Q: A helix-borne tryptophan stands out at this site on a DUF2493 domain-containing protein, among arginines, leucines and glycines.

The target is: MRLVVTGGRDYCDTARIWAALDELHARRPVSVLIEGEARGVDARARVWAKRKGIAVDSYPADWSTGLGAGLQRNEAMVYMGNPDFGLVFPGGRGTAHMRQCLIRAGIPFEDVAP

The starting nanobody is: QVQLQESGGGLVQAGGSLRLSCAASGSTLWDDDSGWYRQAPGKEREFVAAIIDLTDTKYADSVKGRFTISRDNAKNTVYLQMNSLKPEDTAVYYCAVMDVSGPRSEYWGQGTQVTVSS

Backbone model:
């Protein structure tokens, strides 16, 4: 499946991030990881995918367009990335916006408990 | 409604320093995102620096190591410390804020001129 991940820039529990990814991958094999090139969850999920030989589809924010670039990046991760499922780690308002993008697109997702 | 006021611009010699300030009124800057952009004559506006989610700082490659963005929530102000200034830094500098309280809006200041002479 095409998996999108999101979570806080200050969420740095690598062991927990990788454990959640391993558990999901065992239930439903991940073929592509979609992430937003933020620090925290995105960075650690990208390392996990590289170690597993999983393709990474990265969506960096283009800050030249303005401070709304993070929101635009989140929308692109859904409408251009075409995820089958989402894994949502604890985070701030950017993570909440990403969850709303998944809801609006009708994409199923799982919240990881704090 | 949010209004942003930049200050601290001016004329400075190459190698000098300036500190820009952006004071917000009508709302608060404890919202997640704030930053600085600049536009030189005849060029497109370019990204300079931002604070994202209070702690994540971003810088354009052309200013890394020379410029520092910071925030003082008590004064409702965002700063840009500009060191080792070059003539290429000459531009109008704009501050921007994303207000995430209620209807999300992006606000821009009117700009402050920075001129770096050789």
């Amino acid at each position: 499946m095409r998996l999108v991940v999101t979570g806080g820039r200050d969420y740095c529990d690598t062991a927990r991030i990788w454990a959640a990814l391993d558990e999901l991958h065992a239930r439903r094999p991940v073929s592509v990881l979609i992430e937003g090139e933020a620090r925290g969850v995105d960075a650690r999920a990208r390392v996990w995918a590289k170690r597993k030989g999983i393709a990474v589809d990265s969506y960096p924010a283009d800050w030249s367009t303005g401070l709304g670039a993070g929101l635009q990046r989140n929308e692109a991760m859904v409408y251009m990335g075409n995820p089958d499922f989402g894994l949502v780690f604890p985070g701030g308002r950017g993570t909440a916006h990403m969850r709303q993008c998944l809801i609006r697109a009708g994409i199923p997702f799982e919240d990881v408990a704090p | 409604q949010v209004q942003l006021q930049e200050s601290g611009g001016g004329l400075v010699q190459a190698g000098g320093s300036l500190r820009l300030s952006c004071a917000a009124s009508g709302s608060t800057l404890w919202d997640d995102d704030s930053g600085w952009y600049r536009q030189a004559p005849g060029k497109e506006r370019e990204f300079v620096a931002a604070i994202i989610d209070l702690t994540d700082t971003k810088y354009a490659d052309s200013v890394k190591g020379r410029f520092t963005i910071s925030r003082d929530n008590a004064k409702n102000t965002v700063y840009l410390q500009m060191n080792s200034l070059k003539p290429e830094d000459t531009a109008v500098y704009y501050c921007a804020v994303m207000d995430v309280s209620g209807p999300r809006s992006e606000y821009w200041g009117q700009g402050t001129q920075v001129t770096v002479s050789s």

How should I read the comparisons?

A: All structures and binding effects here are predicted by computation, not measured. Each design is compared with the baseline, the best so far. Numbering runs sequentially along each chain, and residues belong to the nanobody unless marked as the target's.

Q: What does leucine in place of Asp56, in CDR2, do?

A: It is predicted to be deleterious. Neither this design nor the start has a reliable pose, so contacts cannot explain why.

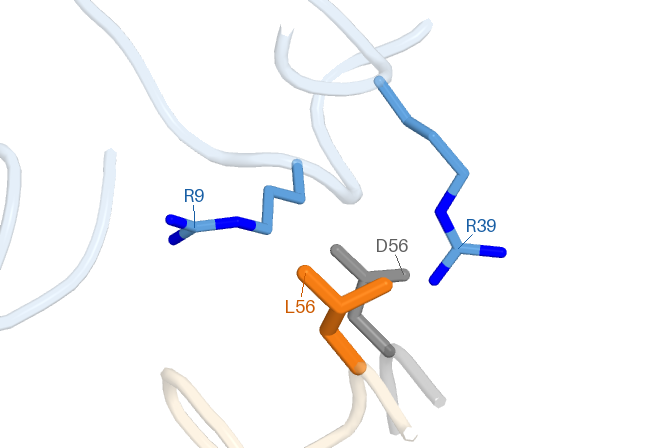
Leucine in place of Asp56 near target Arg9 and Arg39, with the old side chain gray, the new orange and target residues blue. The close-ups each come from a single predicted structure, whose polar contacts are dashed; the text follows the consensus of the predictions, so the two can differ.

Q: And aspartate in place of Gly35 in CDR1, with asparagine in place of Ser101 and leucine in place of Arg104 in CDR3?

A: A weaker binder is expected. Its placement remains uncertain, leaving the cause open.

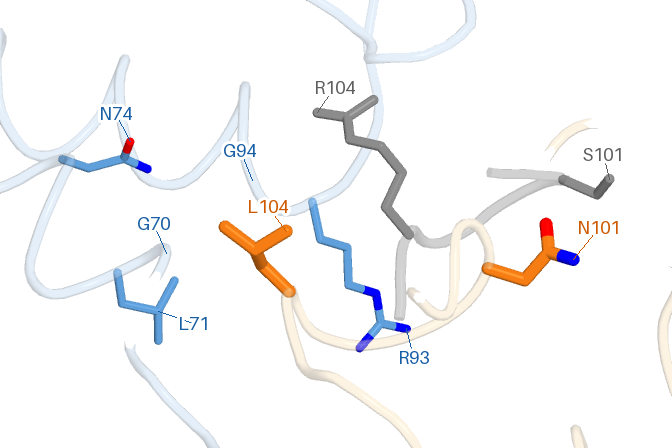
Leu104 and Asn101 near target Leu71, Asn74 and Arg93, with the old binder laid onto the new pose.

Q: What about valine in place of Ser34 and alanine in place of both Gly35 and CDR2's Asp53?

A: Together they are predicted to be deleterious, again without a dependable pose to interpret.

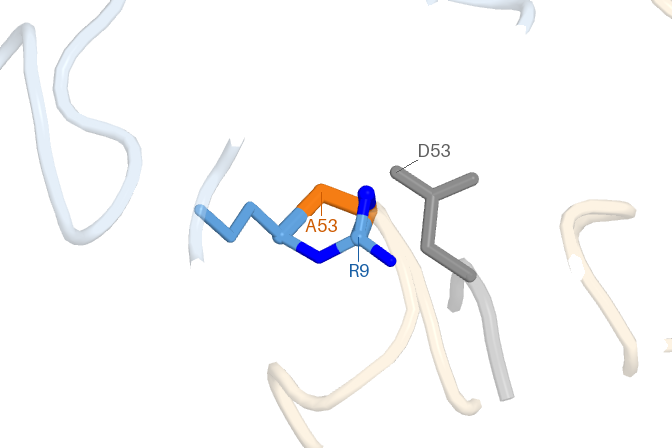
Alanine in place of Asp53 near target Arg9.

Q: How does glutamate in place of Asp53 fare?

A: This substitution is predicted to be beneficial and enters the baseline. A defined pose appears, with Glu53 resting against target Gly92 and hydrogen-bonding to the backbone of target Gly94. The extra methylene probably lets the carboxylate reach the start of that helix, where backbone amides welcome negative charge.

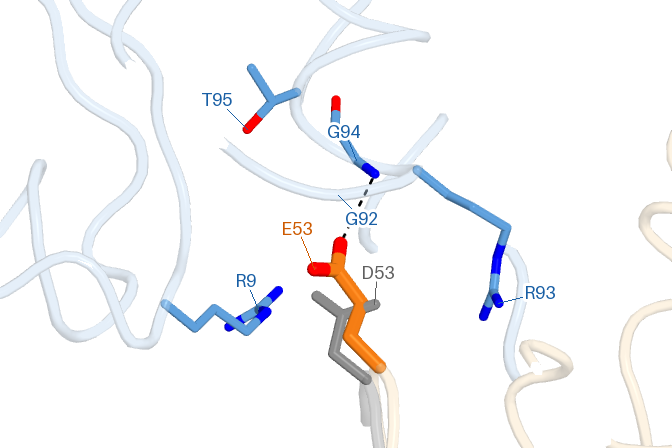
Glutamate in place of Asp53 near target Arg9, Gly92, Arg93 and Gly94.

Q: What about glutamate in place of Asp33 in CDR1, with glycine in place of Leu54 and aspartate in place of Thr55 in CDR2?

A: That design is expected to be a weaker binder. In the baseline, Asp33 forms a salt bridge with target Arg93, and Thr55 hydrogen-bonds to target Asp10 and Arg39. The pose now becomes uncertain, and no single substitution can be blamed.

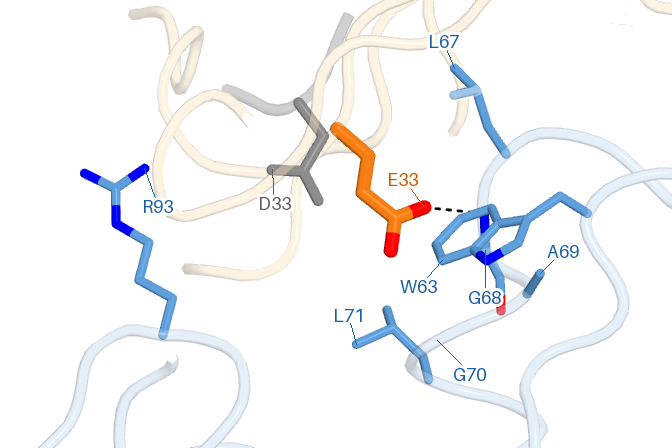
Glutamate in place of Asp33 near target Leu67, Gly68 and Arg93.

Q: And leucine in place of Glu53 with tryptophan in place of Asp56?

A: The pair is predicted to be strongly deleterious. No reliable pose remains. Leucine cannot make Glu53's side-chain hydrogen bond, nor can tryptophan replace Asp56's salt bridges with target Arg9 and Arg39; either loss could matter.

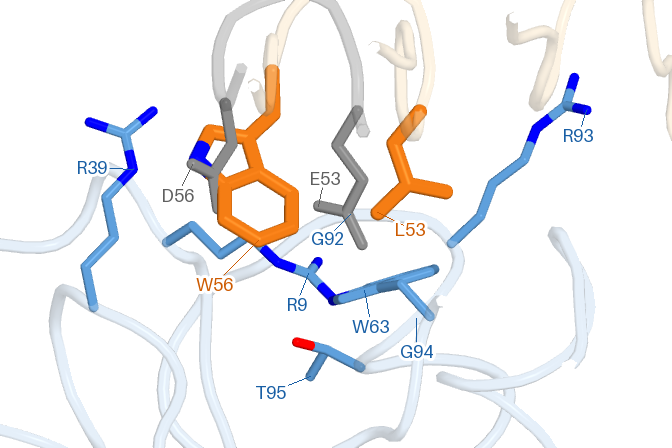
Leu53 and Trp56 near target Arg9, Arg39, Trp63 and Gly94.

Q: What comes of asparagine in place of Asp32 and histidine in place of Ser34 in CDR1, plus leucine in place of Met98 in CDR3?

A: A stronger binder is expected, and all three carry forward. Positions 32 and 34 still only graze target Arg93 and Leu67, respectively. Leu98 keeps methionine's packing against target Leu67 but not Gly68, while Thr55 and Asp56 lose some contact with target Arg39. These contacts do not explain the gain.

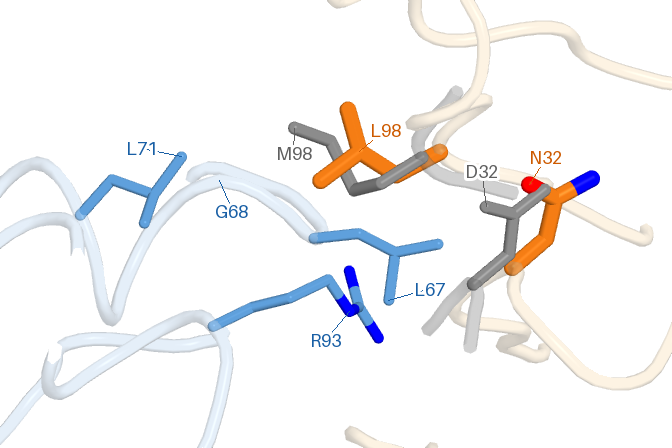
Leu98 and Asn32 near target Leu67, Gly68, Leu71 and Arg93.

Q: How about phenylalanine in place of Val100 and glycine in place of Pro103, both in CDR3?

A: They are predicted to be beneficial and join the baseline. Valine lies against target Arg93, whereas the larger ring also covers target Leu71, plausibly burying more nonpolar surface. Position 103 makes no lasting contact either way, but altered loop flexibility could contribute.

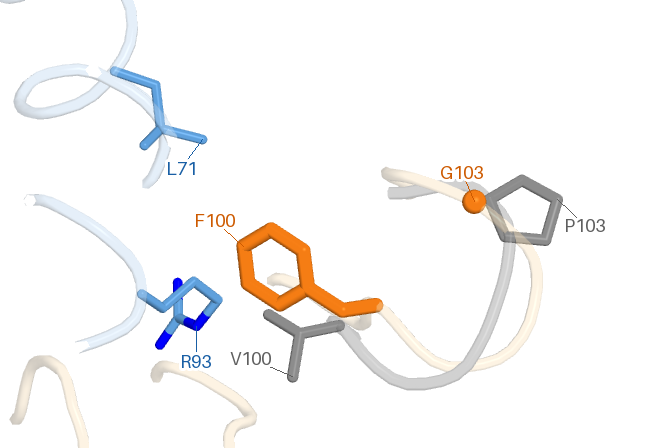
Phe100 and Gly103 with target Leu71 and Arg93.

Q: And glycine in place of CDR1's Asp31, glutamate in place of Asp33 and leucine in place of CDR3's Glu106?

A: This combination is predicted to be deleterious. Both aspartates' salt bridges with target Arg93 disappear, and Glu33 bonds to the backbone of target Gly68 instead. Leu106 trades a hydrogen bond to target Leu67's backbone for packing. Lost charge pairing is a plausible cause.

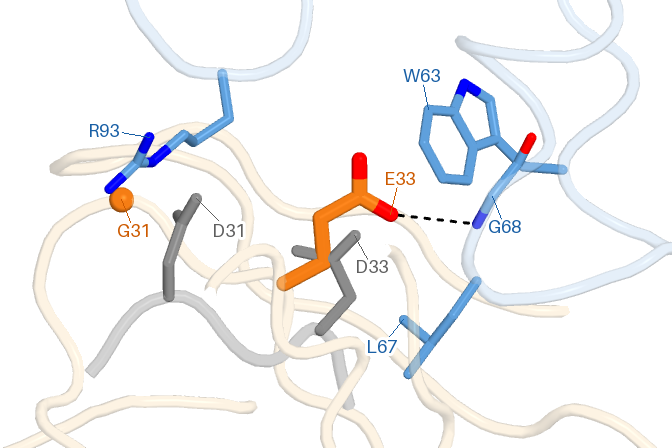
Glu33 and Gly31 near target Gly68 and Arg93.

Q: What does aspartate in place of Ser101 do?

A: It is expected to give a much weaker binder. Where serine has no regular contact, Asp101 gains a salt bridge with target Arg93. However, the pose shifts, and Asp33 and Glu53 lose their hold on that arginine. The new acid appears to compete with better-placed partners.

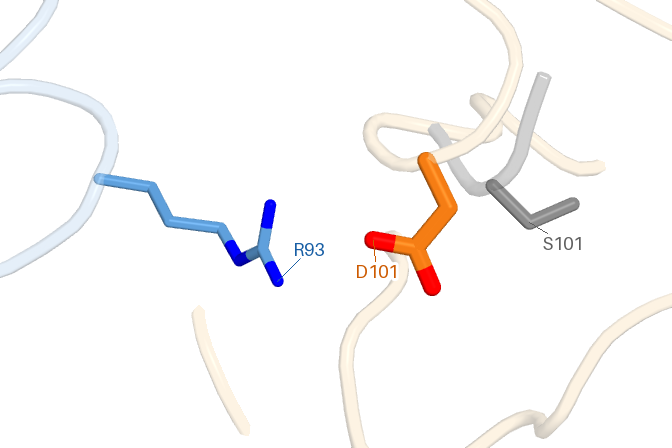
Aspartate in place of Ser101 near target Arg93.

Q: And serine in place of Ala96, in CDR3?

A: That is predicted to be neutral, so the baseline stands. Packing against target Leu67 fades to a light touch, suggesting that this contact matters little.

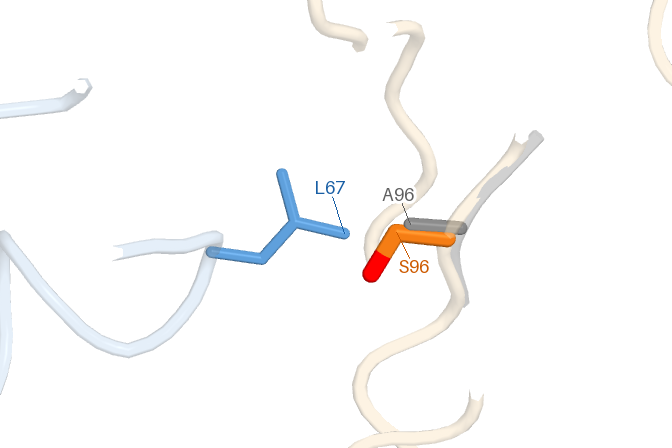
Serine in place of Ala96 near target Leu67.

Q: What about asparagine in place of His34 alongside aspartate in place of Ser101?

A: The predicted effect is deleterious. Position 34 still just brushes target Leu67. Asp101 again engages target Arg93 at the expense of Asp33 and Glu53, and gains elsewhere, including Ile52 against target Arg9, apparently cannot compensate.

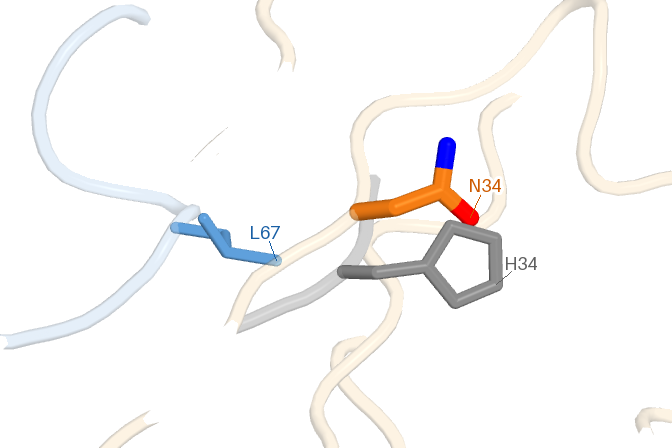
Asparagine in place of His34 near target Leu67.

Q: How does glycine in place of Leu54 fare alone?

A: It is predicted to be neutral and is not kept. Neither residue contacts the target consistently here, which fits that result.

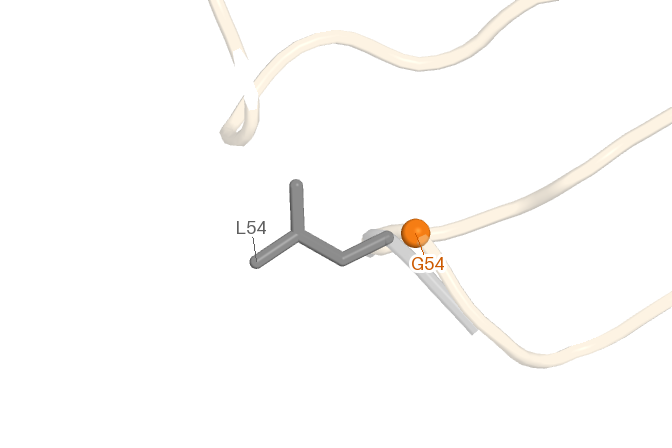
Glycine in place of Leu54, with no target residue close enough to draw.

Q: And valine in place of Leu98?

A: A weaker binder is expected. Valine still meets target Leu67, but Ala96's packing and Glu106's hydrogen bond there are lost, as is Asp31's backbone bond to target Arg93. The shorter, beta-branched side chain may seat the loops differently.

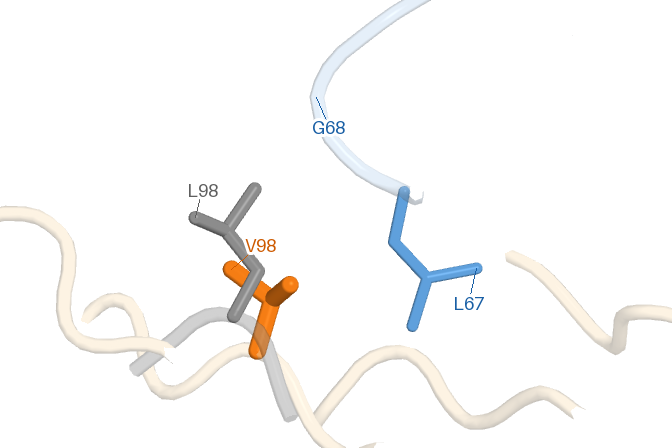
Valine in place of Leu98 near target Leu67 and Gly68.

Q: What about combining asparagine in place of His34, glycine in place of Leu54 and aspartate in place of Ser101?

A: The set is predicted to be deleterious. Positions 34 and 54 still make little or no contact. Asp101 pairs with target Arg93 while Asp31, Asp33 and Glu53 lose bonds to it, again suggesting competition.

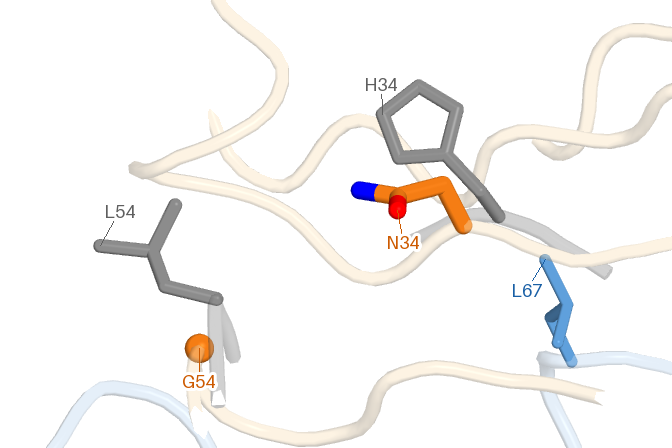
Asn34 and Gly54 with target Leu67.

Q: And methionine in place of Gly35 with aspartate in place of Glu53?

A: This design is expected to be a much weaker binder. The baseline's Glu53 pairs with target Arg9 and bonds to the backbone of target Arg93 and Gly94; now no pose is dependable. Aspartate may fall short, although methionine could also crowd target Leu67, which Gly35 skims.

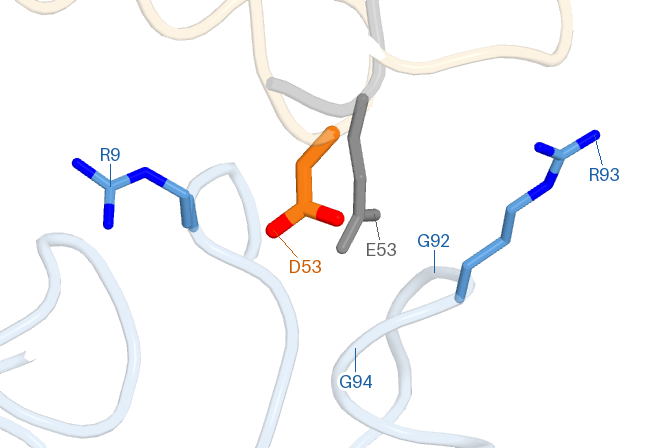
Aspartate in place of Glu53 near target Arg9, Gly92, Arg93 and Gly94.

Q: What about serine in place of CDR1's Trp30, asparagine in place of His34 and aspartate in place of Thr55?

A: They are predicted to be strongly beneficial and form the new baseline. Ser30 newly grazes target Arg93, Asn34 brushes target Leu67 as histidine does, and Asp55 loses threonine's faint contact with target Asp10.

Elsewhere, Asn32's backbone bonds to target Arg93, Phe47 meets target Ser64, and Tyr37 moves its hydrogen bond from target Trp63's backbone to Leu67's, while Asp56 and Ala96 lose some packing. The benefit may therefore be indirect. No substitution is isolated, and Asn34 and Asp55 also occur in less favorable combinations.

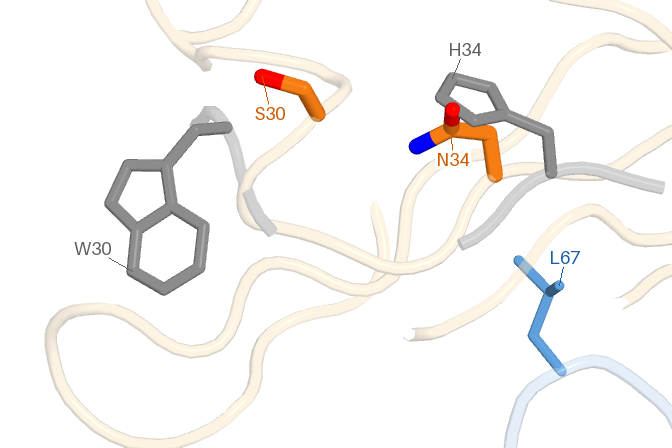
Asn34 and Ser30 with target Leu67.

Q: And asparagine in place of Asp33?

A: It is predicted to be deleterious. The salt bridge with target Arg93 becomes a hydrogen bond, and Asn33 also bonds to target Leu67's backbone. Asn32 and Phe47 lose contacts while Tyr37 and Asp56 gain some. Since the shapes are similar, the missing charge is the likely cause.

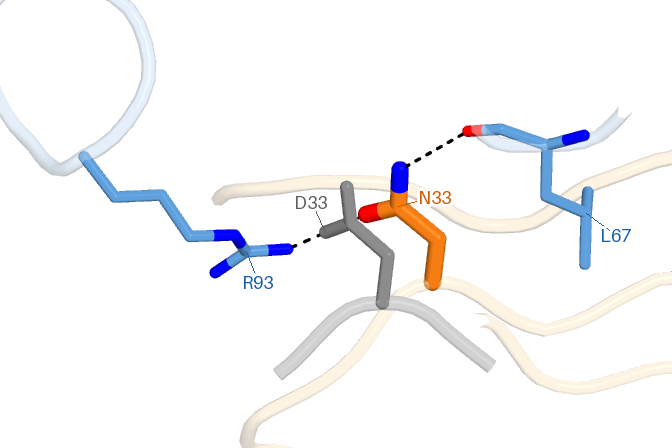
Asparagine in place of Asp33 near target Leu67 and Arg93.

Q: Which design comes out best?

A: The one carrying Ser30, Asn32, Asn34, Glu53, Asp55, Leu98, Phe100 and Gly103. It has a confidently modelled interface and is expected to be a much stronger binder than the start.

Its sequence is: QVQLQESGGGLVQAGGSLRLSCAASGSTLSDNDNGWYRQAPGKEREFVAAIIELDDTKYADSVKGRFTISRDNAKNTVYLQMNSLKPEDTAVYYCAVLDFSGGRSEYWGQGTQVTVSS

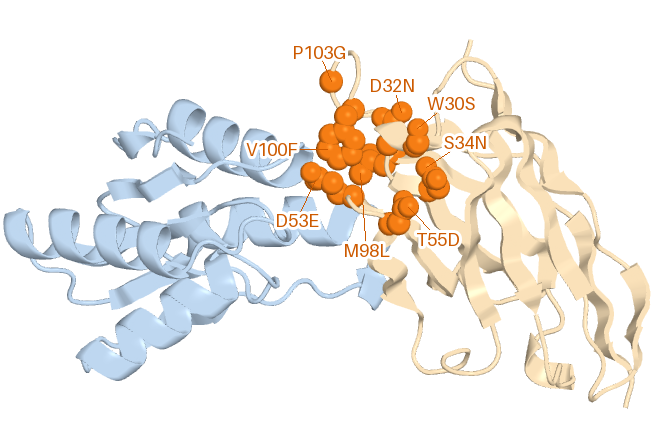
The final complex, with the target pale blue, the binder pale orange and side chains differing from the start as orange spheres.

Q: What does this target want from a binder?

A: The predictions favor precisely placed acids: Asp33 for target Arg93, Glu53 for the target backbone from Gly92 to Gly94, and Asp56 for target Arg9 and Arg39. The backbones of Asp31 and Asn32 also hold target Arg93.

Beside these, they favor substantial nonpolar side chains, with Leu98 against target Leu67 and Leu71, and Phe100 against target Leu71 and Arg93. Framework aromatics Tyr37 and Phe47, never varied here, cover the target stretch from Trp63 to Leu67.

They disfavor shortening Glu53 or Leu98, neutralizing Asp33, and adding aspartate at position 101, whose new salt bridge comes at the cost of the existing network around target Arg93.